# Sequence Variation in a Nanobody Against an Arf-GAP Domain

The target is an Arf-GAP domain-containing protein from Protostomia; the sequence used may be one domain of it.

Target sequence: MSSRSERDKAKQLQEKCQSVLNALLRDEDNKYCVDCDSKGPRWASWNIGVFLCIRCAGIHRNLGVHISKVKSVNLDSWTPEQVVSLQQMGNSS

Starting nanobody, the first template: QVQLVESGGGLVQVGGSLRLSCVVSGSVSIVILLGWYRQAPGKRREMVADIFRKGITRYAGSVKGRFTISRDNAKKTSYLQMNNVKPEDTGVYYCRLFTENDYWGQGTQVTVSS

The two are predicted to dock like this:
Amino acid sequence: MSSRSERDKAKQLQEKCQSVLNALLRDEDNKYCVDCDSKGPRWASWNIGVFLCIRCAGIHRNLGVHISKVKSVNLDSWTPEQVVSLQQMGNSS
Amino acid sequence: QVQLVESGGGLVQVGGSLRLSCVVSGSVSIVILLGWYRQAPGKRREMVADIFRKGITRYAGSVKGRFTISRDNAKKTSYLQMNNVKPEDTGVYYCRLFTENDYWGQGTQVTVSS
Repeated sequence: MSSRSERDKAKQLQEKCQSVLNALLRDEDNKYCVDCDSKGPRWASWNIGVFLCIRCAGIHRNLGVHISKVKSVNLDSWTPEQVVSLQQMGNSS
Repeated sequence: QVQLVESGGGLVQVGGSLRLSCVVSGSVSIVILLGWYRQAPGKRREMVADIFRKGITRYAGSVKGRFTISRDNAKKTSYLQMNNVKPEDTGVYYCRLFTENDYWGQGTQVTVSS
């Protein structure tokens, strides 16, 4: 394990992922939970590509990770692959 | 009193087509997932296709390119269009509605004959 440089790169990558997520949330298509239309979703299913309120995110967890892979936009770490998957689908797709 | 009623099952020749319908009756405020599952004798019930409220779809590998799921929100209806059917598609097809609760229909028989 290196080094400050590797930790700095990882931190920058997470910040870039978060910036993209925040931009996605400003899109009109993502202002409302895909399932119940509750305003201001803060969760997402990254394999389906949708944004969810906390209640619907909880229900998605009951579906199982093989169907819906749910993360908190603000509280979980994101990989670029997960962010790209979310970008390509979107609530309106 | 949410009820799911499947229809459209029956006998179909190999290579033929059949369209299944599932009508949801009763009060349902949130619809997360509508799905179709099937069960052949002696086998476990398996997912065939599902569709989320905004139209995102998923398919079992064995039916990809042959089956299409769709929904009509105004009629509270889910459809499964089955094309180019094969003998292994024979079974009882169940409609599934996933909300805060998990609802299933009674099933409709599909039999593929040569």

Nothing here was measured in a binding experiment: the structures and the effects of every substitution are the output of a structure prediction model.

## 1. V31→Y, K54→T, R58→Y

This variant combines V31→Y in CDR1 with K54→T and R58→Y in CDR2. It is predicted to be harmful, and the template stays as it was. In the template, V31 makes only slight contact with target D35, K54 packs against target V34, and R58 packs on target I67 and hydrogen-bonds to its backbone. The model finds no reliable placement for the variant. Tyrosine lacks arginine's charge and reach, which may cost the contact at I67, but the three substitutions cannot be separated.

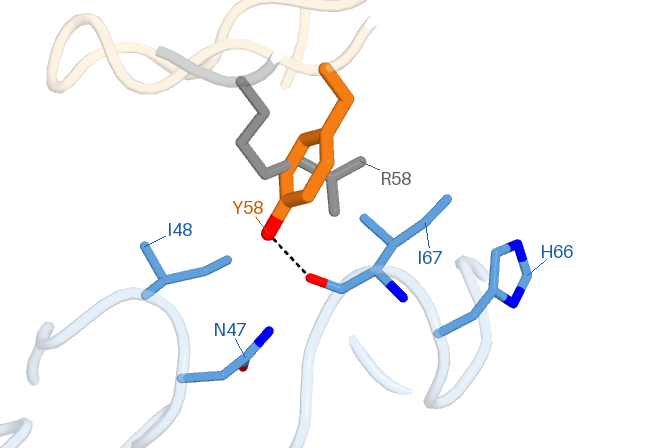
Close-up of R58→Y, with the old side chain in gray, the new one in orange, and target residues N47, I48, H66 and I67 in blue. Dashes in these pictures mark polar contacts in a single prediction; the text counts only contacts that most of the models share.

## 2. I32→V, K54→P, I56→H

Here I32→V in CDR1 joins K54→P and I56→H in CDR2. The variant outperforms the template in silico and replaces it. V32 keeps the contacts of I32 with target D35, I59 and H60. P54 still packs on target V34 and adds V50, while H56 holds on to target I48 but gives up S93. Elsewhere, binder F52 gains target L63 and I67, R53 gains a hydrogen bond to the backbone of V34, and R58 loses its hydrogen bond to the backbone of I67. Compact nonpolar side chains plausibly suit the surfaces facing positions 32 and 54, though no single substitution can be credited.

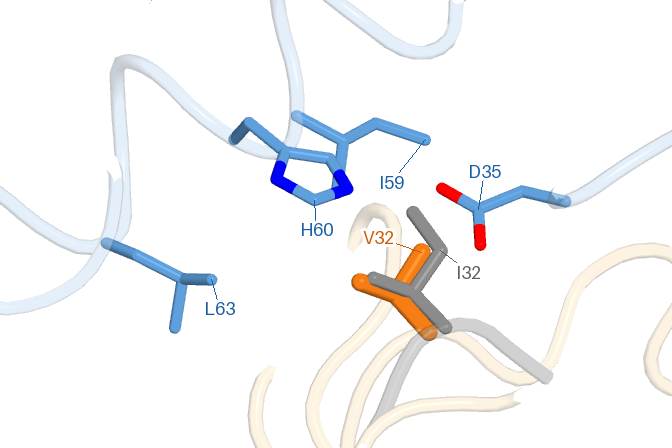
Close-up of I32→V beside target residues D35, I59, H60 and L63.

## 3. V32→S, R58→F, F98→Y

Position 32 changes again, V32→S, together with R58→F in CDR2 and F98→Y in CDR3. The combination is predicted to be strongly harmful, and the template is retained. It replaces V32, which packs on target D35, I59 and H60; R58, which packs on I67; and F98, which packs on I59, N62 and L63. No trustworthy pose results. Serine offers less nonpolar surface than valine to target I59, a possible contributor, but the loss belongs to the set as a whole.

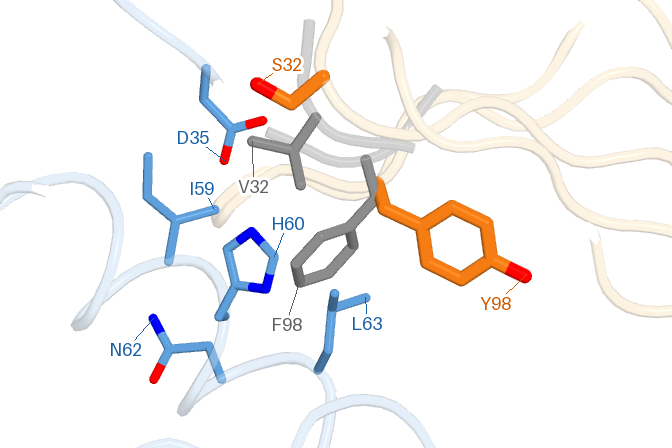
Close-up of V32→S and F98→Y, with the variant laid onto the template's pose, near target residues D35, I59, H60, N62 and L63.

## 4. R53→D

The only substitution is R53→D in CDR2. It is predicted to be strongly harmful, so the template does not change. R53 packs on target D35, forms a salt bridge with target D37, and hydrogen-bonds to the backbone of V34 and D35. With aspartate in its place, the model no longer commits to a binding arrangement. The likely reason is charge: an acidic side chain would face two target acids where a basic one had been attracted to them.

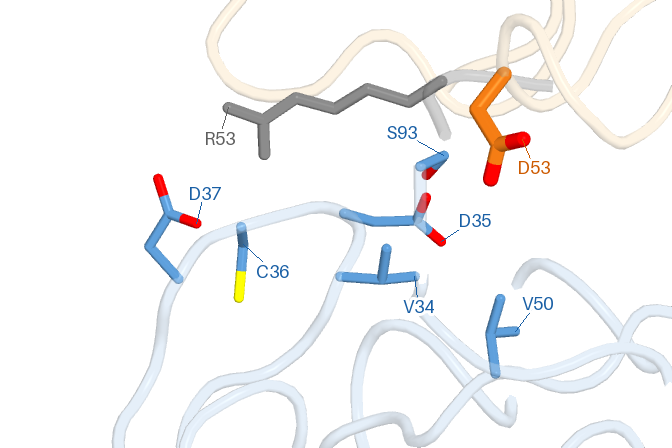
Close-up of R53→D, with the variant laid onto the template's pose, near target residues V34, D35, C36, D37, V50 and S93.

## 5. I30→G, P54→K, E100→S

I30→G in CDR1, P54→K in CDR2 and E100→S in CDR3 are made together. The variant underperforms in silico by a wide margin, and the template carries on. I30 packs on target C36, R55, C56 and I59; P54 packs on V34 and V50; E100 packs on I59 and forms a salt bridge with R55. The predicted interface is no longer dependable. Glycine has no side chain to pack and serine no charge to pair with R55, so losses at both ends of the set are plausible, but their shares are unknown.

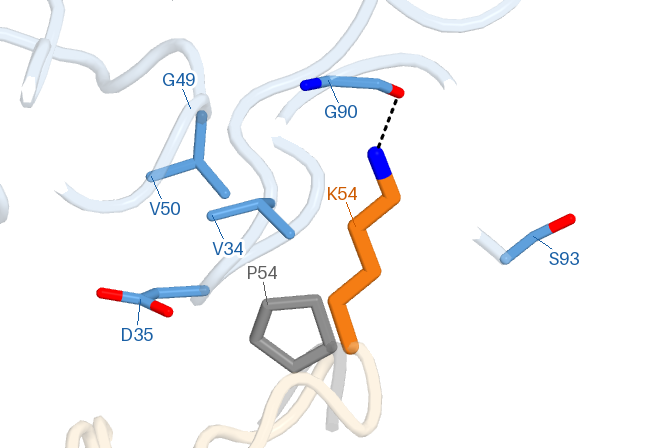
Close-up of P54→K near target residues V34, D35, G49, V50, G90 and S93.

## 6. R53→Y

Position 53 is tested alone once more, this time as R53→Y. The substitution is predicted to be harmful, though less severely than R53→D, and the template is kept. Y53 does find contacts: it packs on target V34, I48 and V50 and hydrogen-bonds to D35. It loses the salt bridge with D37 and the hydrogen bonds to the backbone of V34 and D35. Nearby, binder I30 lets go of target R55 and C56, and V32 of D35. New packing apparently does not make up for the missing positive charge.

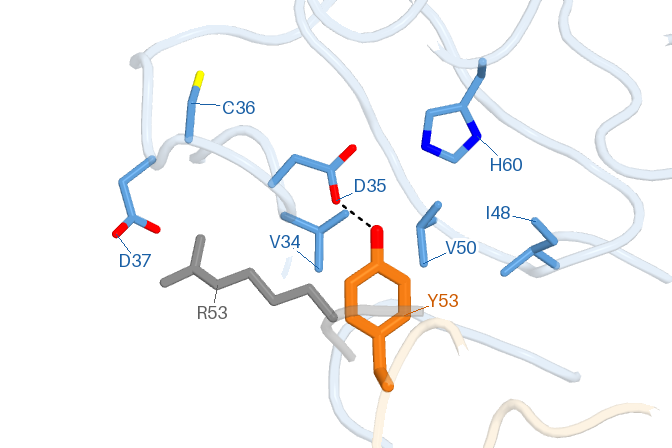
Close-up of R53→Y near target residues V34, D35, C36, D37, I48, V50 and H60.

## 7. E100→W

In CDR3, E100→W stands alone. It is predicted to be strongly harmful, leaving the template in place. E100 pairs with target R55 in a salt bridge and also packs on target I59. Tryptophan brings a large aromatic surface but no negative charge, and the model loses confidence in how the binder sits. Because this is a single substitution, the loss can be assigned to position 100; the missing partner for R55 is the simplest explanation, although tryptophan's bulk may matter too.

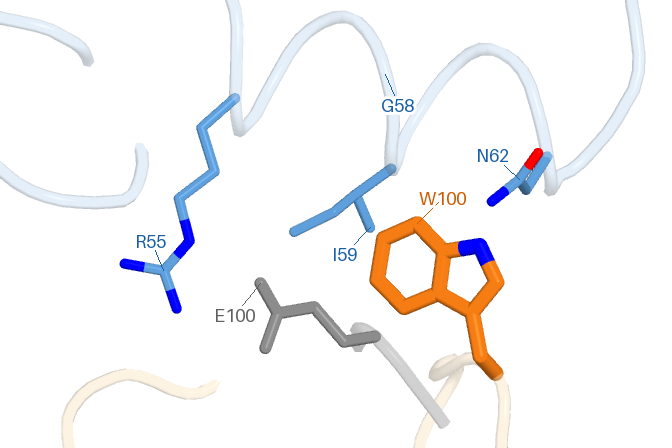
Close-up of E100→W, with the variant laid onto the template's pose, near target residues R55, G58, I59 and N62.

## 8. P54→F, F98→Y

P54→F in CDR2 is paired with F98→Y in CDR3. Together they are predicted to be strongly harmful, and the template remains. P54 packs on target V34 and V50, and F98 on target I59, N62 and L63; neither set of contacts survives in a pose that can be relied on. Phenylalanine is much bulkier than proline and may not fit beside the two valines. Tyrosine's added hydroxyl could also disturb a largely nonpolar contact, and the pair does not show which matters more.

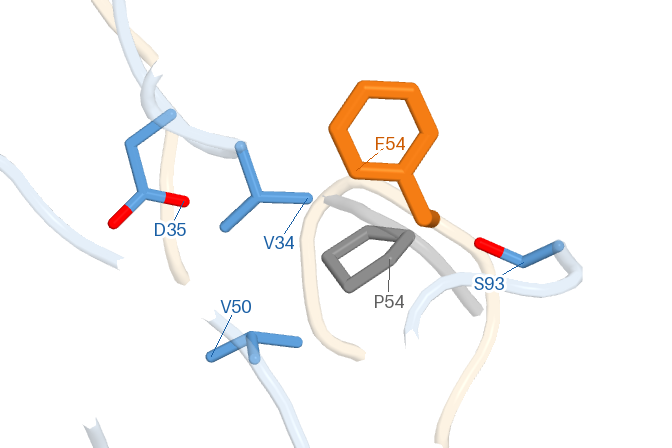
Close-up of P54→F, with the variant laid onto the template's pose, near target residues V34, D35, V50 and S93.

## 9. P54→L

P54→L examines position 54 by itself. The variant falls far behind the template in silico, so proline stays. Leucine is nonpolar, as proline is, and might be expected to preserve the packing on target V34 and V50, yet the model gives no firm binding pose. Nonpolar character alone is therefore not enough here. Proline's rigidity may help hold the CDR2 loop in shape, something a flexible leucine cannot do.

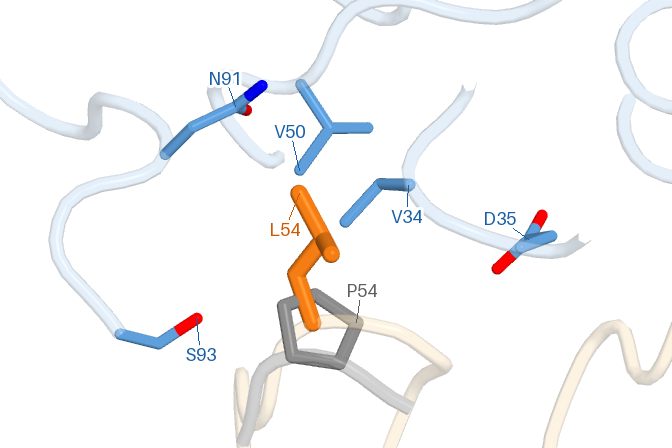
Close-up of P54→L, with the variant laid onto the template's pose, near target residues V34, D35, V50, N91 and S93.

## 10. V32→D

V32→D places an acid in CDR1. It is predicted to be harmful, and V32 is retained. The valine packs on target D35, I59 and H60. The aspartate keeps no lasting contact with the target, and the whole binder adopts a different pose. A negative charge is poorly suited to a site lined by acidic D35 and nonpolar I59, which may be why the original arrangement is abandoned.

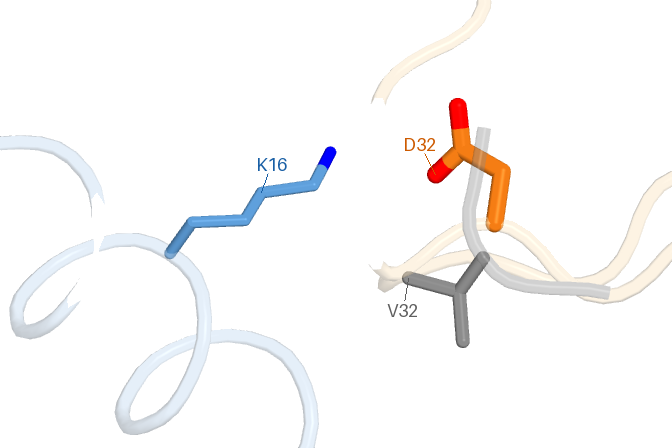
Close-up of V32→D, with the old binder laid onto the new pose, near target residue K16.

## 11. L33→F

The substitution is L33→F, also in CDR1. It is predicted to be harmless: the variant performs about as well as the template, which is not replaced. F33 packs on target L63 just as L33 does, one nonpolar side chain standing in for another. Around it, the backbone of binder V31 gains a hydrogen bond with the backbone of target D35, while V32 loses D35 and I59 and R53 loses its hydrogen bond to the backbone of D35. These shifts leave no clear net effect.

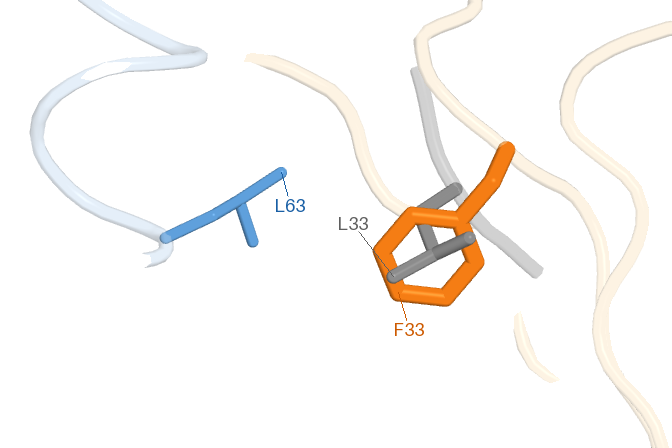
Close-up of L33→F beside target residue L63.

## 12. L33→G, F52→H, P54→I

L33→G in CDR1 is combined with F52→H and P54→I in CDR2. The variant underperforms in silico, and the template stands. L33 packs on target L63; F52 on I48, H60, L63 and I67; P54 on V34 and V50. The model cannot place the altered binder with confidence. All three substitutions touch nonpolar contacts, and glycine removes its side chain entirely, so weaker packing is a reasonable inference, without a culprit being identified.

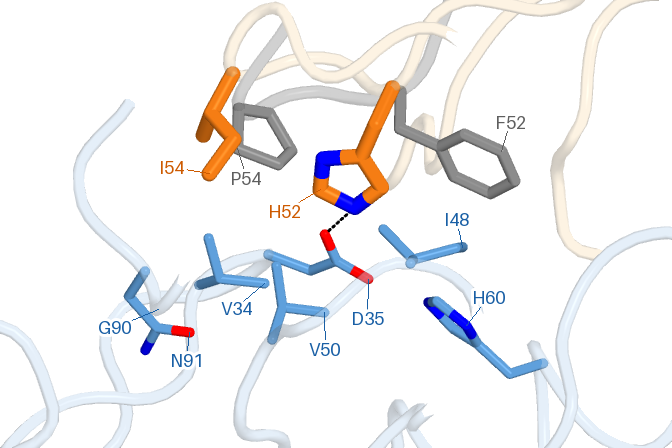
Close-up of F52→H and P54→I near target residues V34, D35, I48, V50, H60, G90 and N91.

## 13. R53→W

R53→W puts the largest aromatic side chain at position 53. It is predicted to be strongly harmful, and R53 remains in the template. The arginine's salt bridge with target D37 and its hydrogen bonds to the backbone of V34 and D35 have no evident replacement, since the model offers no settled pose. Tryptophan cannot supply the positive charge that suits this acidic part of the target.

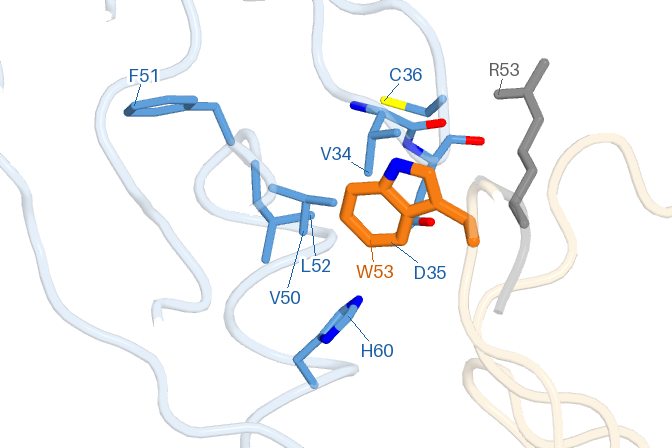
Close-up of R53→W, with the variant laid onto the template's pose, near target residues V34, D35, C36, V50, F51, L52 and H60.

## 14. R53→F, F98→W

R53→F in CDR2 accompanies F98→W in CDR3. The pair is predicted to be strongly harmful, and the template is unchanged. R53 contributes its charged and hydrogen-bonded contacts with target V34, D35 and D37, while F98 packs on target I59, N62 and L63. Neither region is placed reliably in the variant. Phenylalanine, being uncharged, cannot pair with D37; whether the larger ring at position 98 adds to the damage cannot be told.

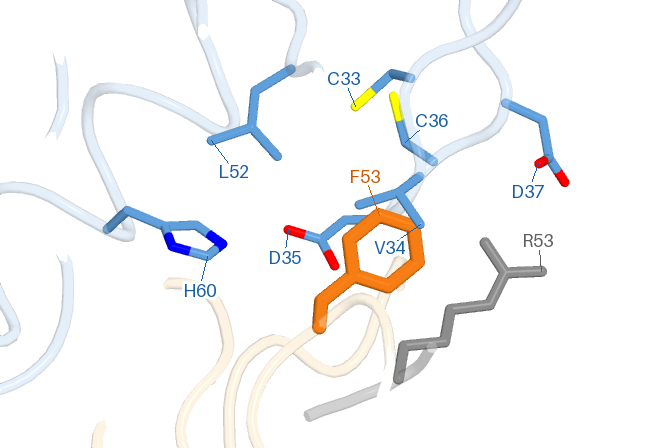
Close-up of R53→F, with the variant laid onto the template's pose, near target residues C33, V34, D35, C36, D37, L52 and H60.

## 15. R53→E

R53→E reverses the charge at position 53 with a longer acid than aspartate. It too is predicted to be strongly harmful, and the arginine is kept. The template's salt bridge with target D37 cannot form with glutamate, and no dependable pose emerges. Repulsion from target D35 and D37 is the likely cause, and the added length evidently does not relieve it.

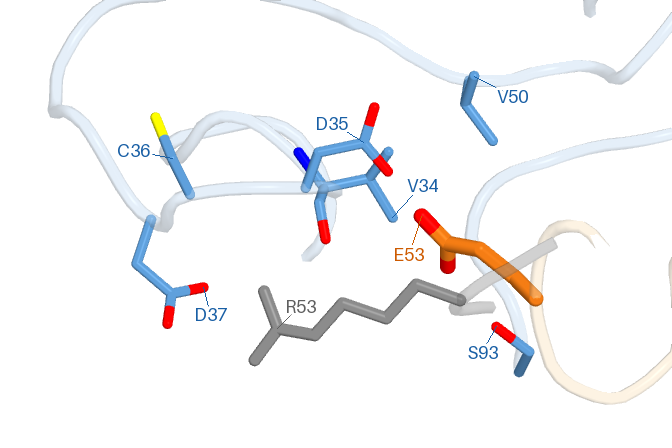
Close-up of R53→E, with the variant laid onto the template's pose, near target residues V34, D35, C36, D37, V50 and S93.

## 16. S29→Q, T99→R

S29→Q in CDR1 and T99→R in CDR3 both alter residues at the margin of the interface. Even so, the variant is predicted to be strongly harmful, and the template holds. S29 only grazes target R55, and T99 only grazes target I59. With both replaced, confidence in the pose disappears. Such slight contacts do not explain so large a loss, and the two substitutions are not tested apart.

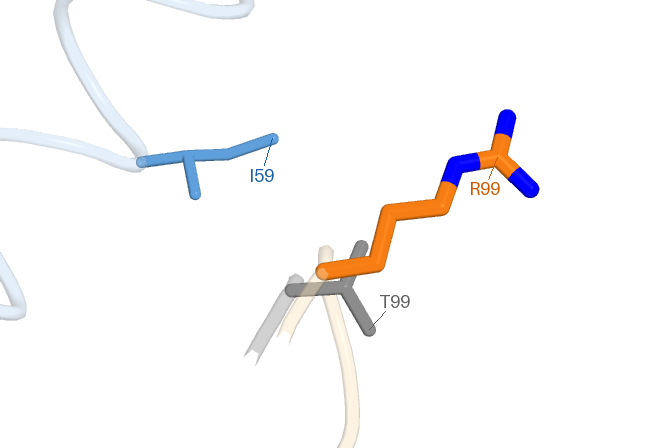
Close-up of T99→R beside target residue I59.

## 17. F52→Y

F52→Y in CDR2 adds a hydroxyl to an aromatic ring. The variant outperforms the template in silico and becomes the new one. Y52 still packs on target I48 and H60, gives up L63 and I67, and gains packing and a hydrogen bond with D35. Binder R53 now packs on target V50 and hydrogen-bonds to the backbone of N91 rather than V34, while V32 loses D35 and H60. The single substitution isolates the benefit: an aromatic ring that can also hydrogen-bond appears to suit a site containing both nonpolar I48 and acidic D35.

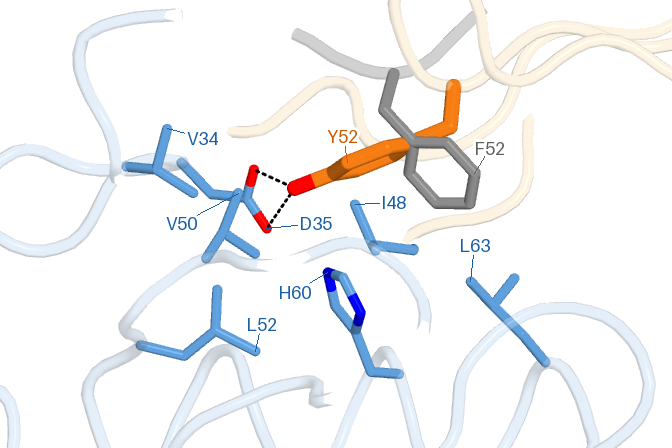
Close-up of F52→Y near target residues V34, D35, I48, V50, L52, H60 and L63.

## 18. I30→V, F98→Q

I30→V in CDR1 is joined by F98→Q in CDR3. The pair is predicted to be strongly helpful and is carried forward. I30 packs on target C36, R55, C56 and I59, whereas V30 packs only on D35. At position 98, phenylalanine packs on target L63 in the current template, and glutamine does the same. The contacts do not explain so large a gain, and the two substitutions cannot be credited separately.

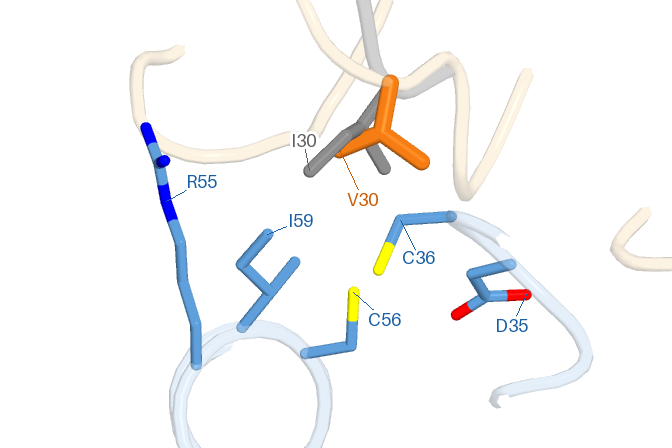
Close-up of I30→V near target residues D35, C36, R55, C56 and I59.

## The overall best design

The last variant is the best overall, predicted to be far better than the starting nanobody, with a confidently modelled interface.

Final nanobody: QVQLVESGGGLVQVGGSLRLSCVVSGSVSVVVLLGWYRQAPGKRREMVADIYRPGHTRYAGSVKGRFTISRDNAKKTSYLQMNNVKPEDTGVYYCRLQTENDYWGQGTQVTVSS

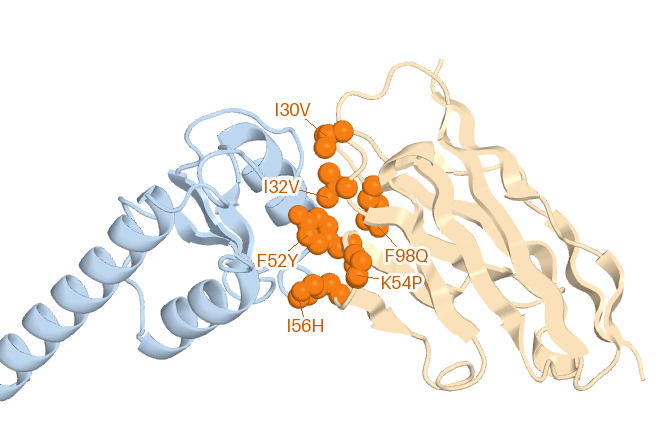
The whole final complex, with the target in pale blue, the binder in pale orange, and the side chains that differ from the start as orange spheres.

## What this target wants from a binder

The predictions favor a CDR2-centered interface supported by CDR1 and CDR3. At position 52 they favor tyrosine, which packs on target I48 and H60 and hydrogen-bonds to D35. At position 53 they favor arginine: acids and aromatics all do worse there, although in the final model R53 packs only on V50, so its earlier polar contacts cannot be the whole story. Proline is the best choice seen at position 54, and leucine, tested alone, is strongly disfavored.

In CDR1, position 32 favors a small nonpolar side chain such as valine over aspartate, and position 33 accepts leucine or phenylalanine against target L63. In CDR3, E100 is worth keeping for its salt bridge with target R55; tryptophan there is strongly disfavored.

Other lessons are less certain. H56 and R58 remain in the final interface, at target I48 and I67, but were never isolated by a variant. V30 and Q98 arrive together in the best design, so their separate value is unknown. The clearest things to avoid are a negative charge near target D35 and D37, and the loss of the negative charge facing R55.